# Nanobody mutants against a bacterial DUF4242 domain-containing protein

The target is a DUF4242 domain-containing protein from bacteria.

Target sequence: MPKYLIEREIPGAGKLTAEELRGISQQSCSVLNRLGPGIQWIQSYVTGDKVYCVYIAPNEALIRQHAEEGGFPANRISEVTAVIDPATAG

Starting nanobody, numbered sequentially rather than by an antibody scheme: EVQLVESGGGLVQPGGSLRLSCAASGFTFYISFMSWVRQAPGKGLEWVATIRWFTGITDYVDSVKGRFTISRDNAKKSLYLQMNSLRAEDTAVYYCAKTLLIYGRYYIEYRGQGTLVTVSS

All structures and outcomes described here are computed predictions, and none has been tested in the laboratory.

## 1. L to H at position 101

What happens when histidine replaces a leucine in the nanobody's CDR3 loop?

Result: Predicted binding is about the same. L101 rests against target E68, and H101 keeps that contact while adding a hydrogen bond to the E68 backbone. The bond may only repay the cost of taking a polar group out of water. The starting design remains the parent, the design on which the next mutant is built.

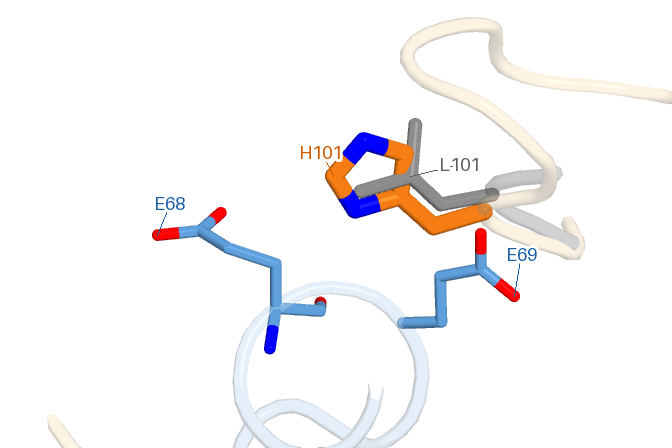
L to H at position 101, with the old side chain in gray, the new one in orange, and target residues E68 and E69 in blue. Each close-up shows one of several predicted models, with close polar atoms joined by dashes; the discussion ignores those that don't recur across predictions.

## 2. F to S at position 33

How does the nanobody fare with a small serine in place of this CDR1 ring?

Result: The mutation is predicted to weaken binding. F33 lies across target E69, G70 and G71, where a helix gives way to a loop. Glycines leave the backbone exposed, which probably suits a flat ring. The mutant cannot be placed reliably on the target, so serine's contacts are unknown. F33 stays.

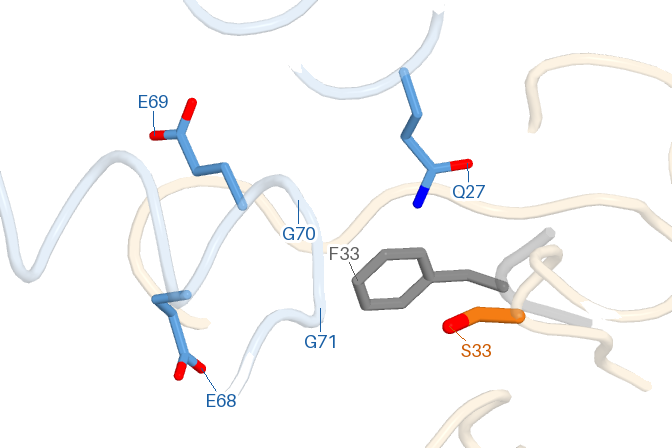
F to S at position 33, with target Q27 and E68 through G71.

## 3. I to E at position 102

What does a negative charge do at this CDR3 position?

Result: Predicted binding is weaker. The parent's I102 sits against target R34, whose long side chain offers hydrocarbon surface as well as charge. Glutamate could in principle pair with arginine, but the modelled complex is too uncertain to show what it does. The parent keeps I102.

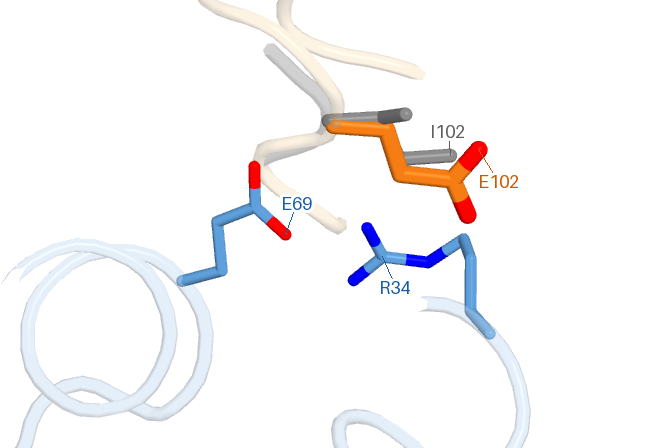
I to E at position 102, beside target R34 and E69.

## 4. R to M at position 52

What follows when an arginine in CDR2 becomes an uncharged methionine?

Result: Predicted binding hardly changes. R52 forms a salt bridge with target E68, whereas M52 makes no lasting contact, and the nanobody's W53 also stops packing against target G71. The salt bridge may contribute little overall, as is common when water competes for both charges. The mutation is not carried forward.

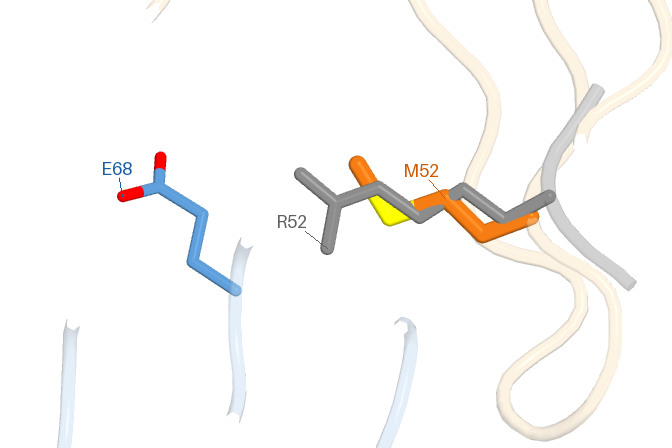
R to M at position 52, near target E68.

## 5. Y to K at position 30

How does a flexible, positive lysine compare with tyrosine in CDR1?

Result: The two are predicted to bind about equally. Y30 touches target E20 and hydrogen bonds to its backbone. K30 also touches E20 but forms a salt bridge instead, while the nanobody's W53 gains a hydrogen bond to the backbone of target G71. This looks like an even trade of polar interactions, and the parent is unchanged.

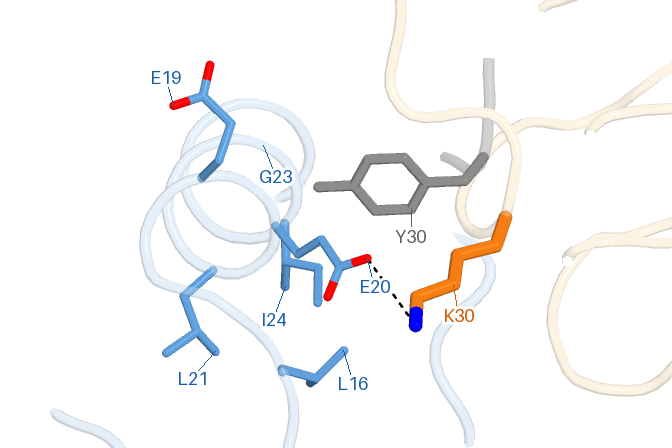
Y to K at position 30, with target residues including L16, E20 and I24.

## 6. Y to F at position 30

What if the same tyrosine loses only its hydroxyl group?

Result: Predicted binding is stronger. The hydrogen bond to the backbone of target E20 disappears, but F30 still lies against E20 and now meets I24, one turn along the target helix. A nonpolar ring against isoleucine seems to be worth more here than the hydroxyl's bond. This mutant becomes the parent.

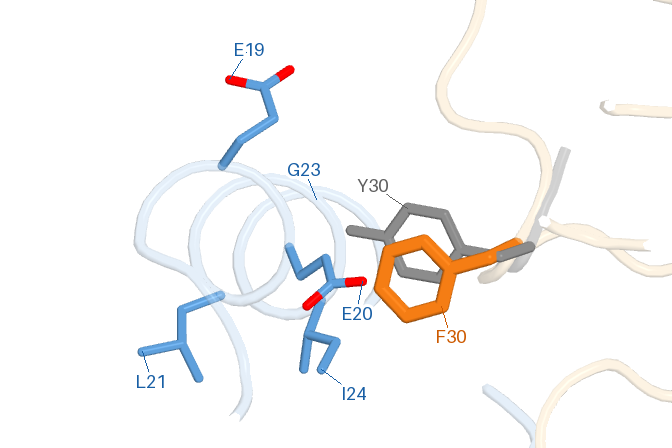
Y to F at position 30, with target residues including E20, G23 and I24.

## 7. Y to H at position 103

Does a smaller ring at this CDR3 position make a difference?

Result: The mutation leaves predicted binding much as it was. Y103 leans on target Q65, and its backbone hydrogen bonds to target E69. H103 loses the Q65 contact and keeps the backbone bond, suggesting that the tyrosine's packing adds little. Histidine is not adopted.

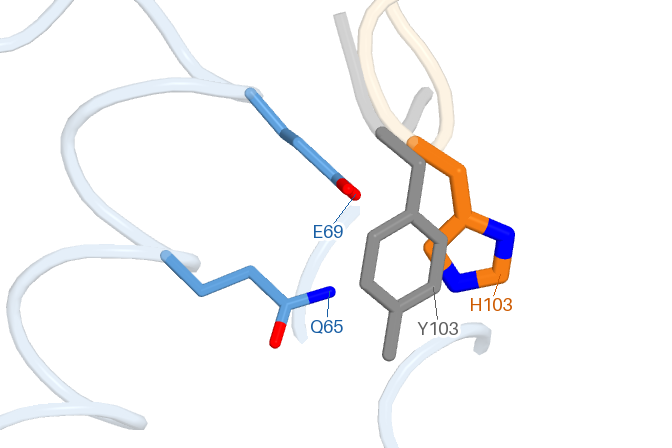
Y to H at position 103, beside target Q65 and E69.

## 8. I to V at position 31

What comes of shortening this CDR1 side chain by one carbon?

Result: There is no clear change in predicted binding. Both residues nestle against G23, I24 and Q27 on the target helix, and both use their backbone to hydrogen bond to Q27. Isoleucine's extra carbon appears dispensable, but with no gain the parent stays as it is.

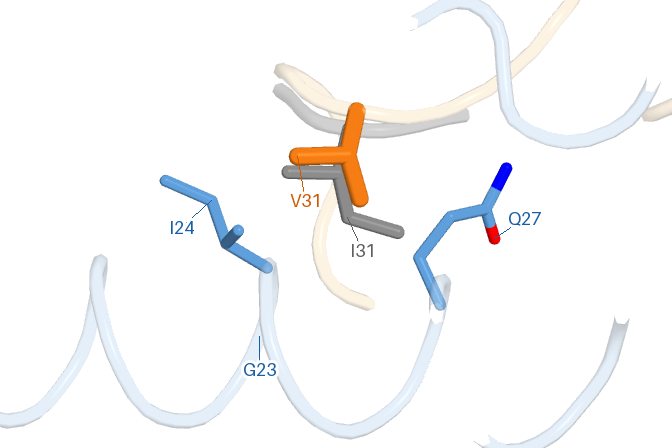
I to V at position 31, with target G23, I24 and Q27.

## 9. I to K at position 102

How does a positive charge fare in place of the CDR3 isoleucine?

Result: Lysine is predicted to weaken binding. Like I102, K102 lies against target R34, but it brings its charge close to the arginine's. Repulsion is a plausible cause, although glutamate's earlier result suggests a broader preference for an uncharged side chain. I102 is retained.

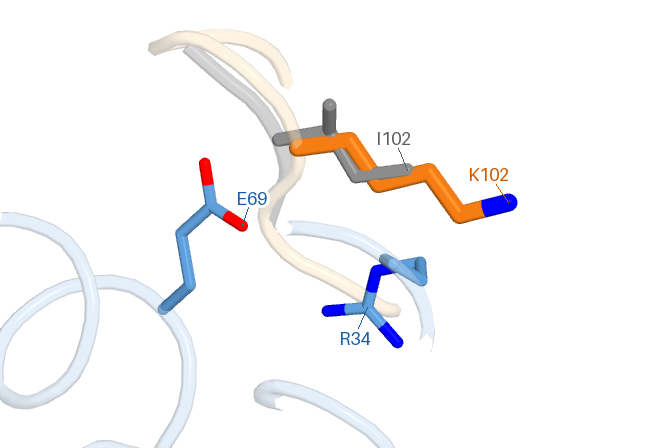
I to K at position 102, near target R34 and E69.

## 10. R to Y at position 52

What does an aromatic ring do in place of the CDR2 arginine?

Result: This mutant's predicted binding is weaker. The salt bridge to target E68 is gone, and Y52 only grazes that residue. Methionine lost the same bridge without a clear penalty, albeit in an earlier parent, so the contacts do not fully explain the decline. R52 stays.

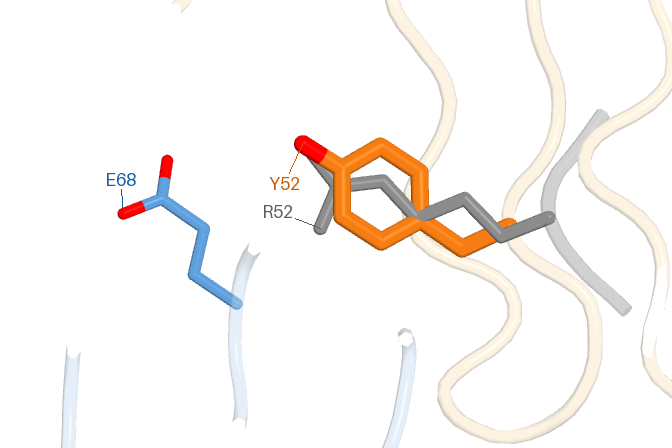
R to Y at position 52, beside target E68.

## 11. Y to N at position 103

What happens when this CDR3 tyrosine gives way to a short amide?

Result: The mutation is predicted to strengthen binding. Where Y103 simply pressed against target Q65, N103 forms a hydrogen bond with it, and the backbone bond to target E69 persists. Amides can both donate and accept hydrogen bonds, so asparagine may be a better partner for glutamine than either ring. N103 joins F30 in the parent.

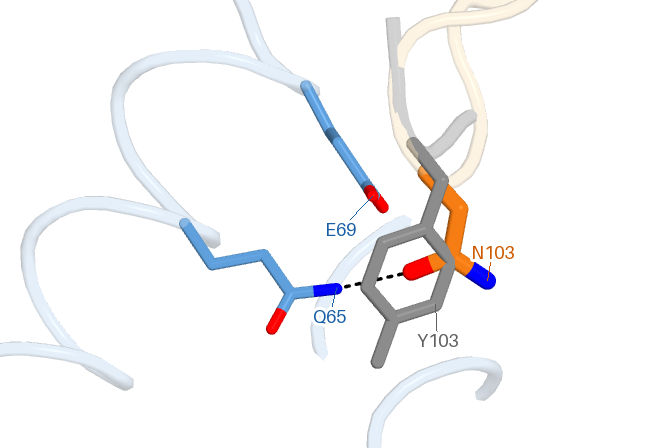
Y to N at position 103, with target Q65 and E69.

## 12. I to D at position 102

How does aspartate, the shorter acidic residue, compare with isoleucine?

Result: Predicted binding is much weaker. D102 gives up the packing against target R34, forms no salt bridge with it, and sits near the negative charge of target E69. Lost contact and repulsion probably add together. With both R34 and E69 nearby, a charge of either sign risks meeting its like. The parent keeps I102.

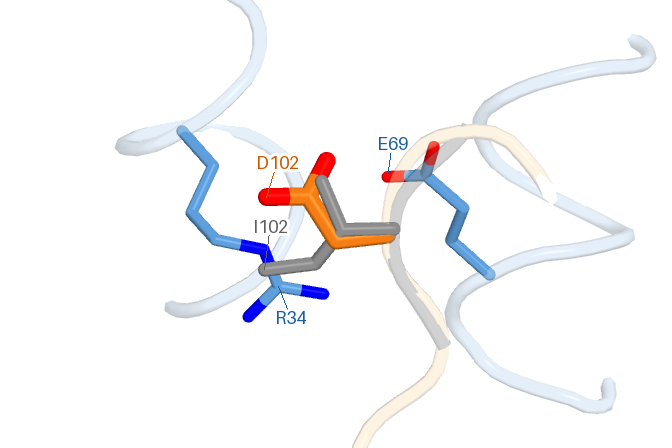
I to D at position 102, with target R34 and E69.

## 13. W to P at position 53

What is the effect of exchanging a bulky CDR2 tryptophan for proline?

Result: With proline, predicted binding is stronger. W53 contacts target G71 and F72 and hydrogen bonds to the backbones of G70 and G71, while P53 only touches G71. Other nanobody residues gain, however: F54 now reaches target I24 and F72, and F30 reaches target L16. Removing bulk or stiffening the loop may let these rings settle onto the hydrophobic surface. P53 is carried forward.

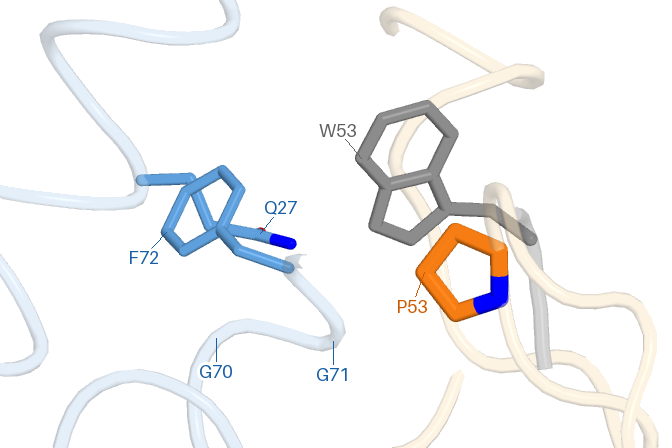
W to P at position 53, with target Q27, G70, G71 and F72.

## 14. F to Y at position 33

What does adding a hydroxyl to this CDR1 ring do?

Result: It is predicted to weaken binding. Y33 gains a hydrogen bond to the backbone of target E68 and still touches G71, but loses phenylalanine's packing against E69 and G70. The nanobody's F54 also trades its contact with target I24 for one with G71. The new bond apparently does not make up for the disturbed packing, and F33 remains.

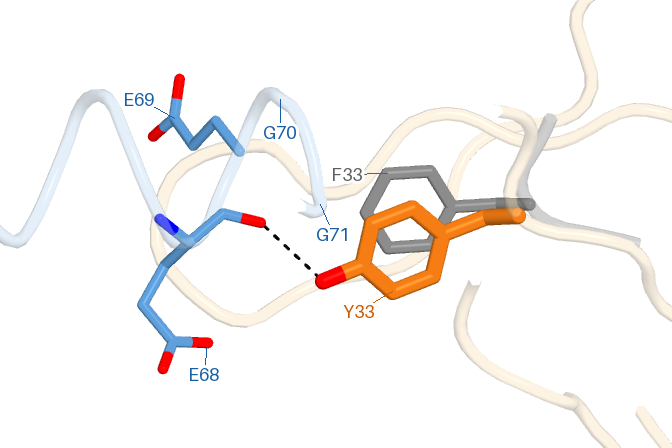
F to Y at position 33, beside target E68 through G71.

## 15. F to E at position 33

How does glutamate fare at the same position?

Result: Predicted binding is far weaker. F33 covers target E69, G70 and G71, whereas E33 holds no consistent contact with the target. Besides losing the ring's flat surface, it is probably a poor match for a patch bearing the acidic E68 and E69. The parent is unchanged.

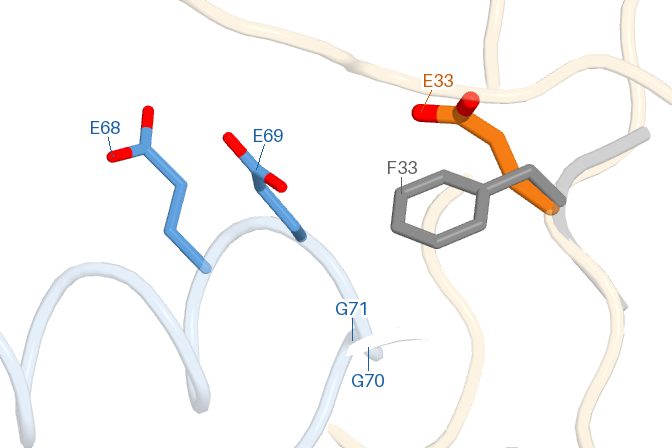
F to E at position 33, near target E68 through G71.

## 16. I to V at position 31

What does valine do here now that the parent carries P53 and N103?

Result: This time it is predicted to strengthen binding. V31 keeps isoleucine's contacts with target G23, I24 and Q27, including the backbone hydrogen bond, and the nanobody's T28 now touches target G23. The smaller residue may let CDR1 sit closer in the altered interface, though its own contacts do not explain the gain. V31 is kept.

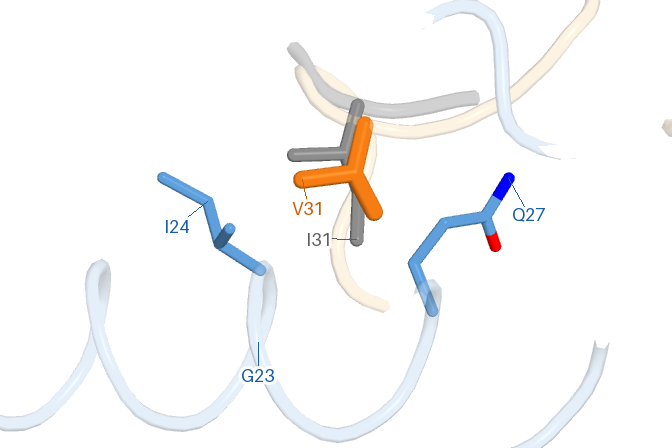
I to V at position 31, beside target G23, I24 and Q27.

## Which design ranks highest?

Mutant 16 is the best overall. It combines Y to F at position 30, I to V at position 31, W to P at position 53 and Y to N at position 103. Its predicted binding is much stronger than the starting design's, and its interface is modelled with confidence.

Final sequence: EVQLVESGGGLVQPGGSLRLSCAASGFTFFVSFMSWVRQAPGKGLEWVATIRPFTGITDYVDSVKGRFTISRDNAKKSLYLQMNSLRAEDTAVYYCAKTLLINGRYYIEYRGQGTLVTVSS

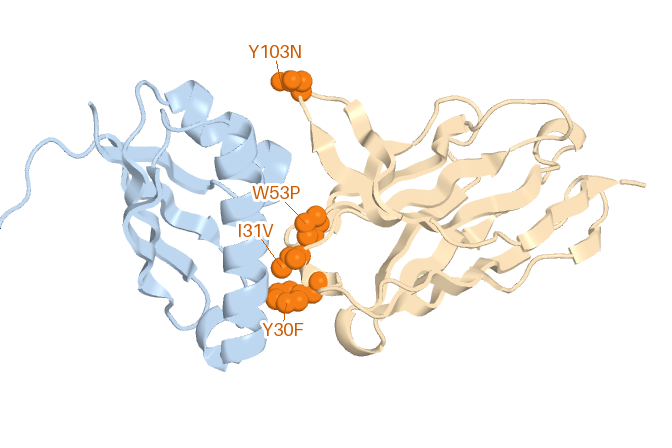
The whole final complex, with the target in pale blue, the nanobody in pale orange and the side chains that differ from the start as orange spheres.

## What does this target want from a binder?

The predictions favor close nonpolar packing from CDR1 and CDR2. Phenylalanine at position 30 covers target L16, E20 and I24, while a small branched residue at 31 fits against G23, I24 and Q27, with valine preferred only in the later parent. Phenylalanine at 33 lies over target E69 through G71 and outperforms every replacement tried. Proline is favored over tryptophan at 53, alongside an F54 that contacts target I10, I24, F72 and P73.

In CDR3, the predictions favor nonpolar isoleucine at 102 against target R34, and asparagine at 103 to hydrogen bond with target Q65 while its backbone bonds to E69. Near target E68 there is more freedom: position 101 accepts leucine or histidine, and CDR2 position 52 accepts arginine or methionine.

The changes to avoid, by these predictions, are a charge of either sign at 102, tyrosine at 52, and serine, tyrosine or especially glutamate at 33.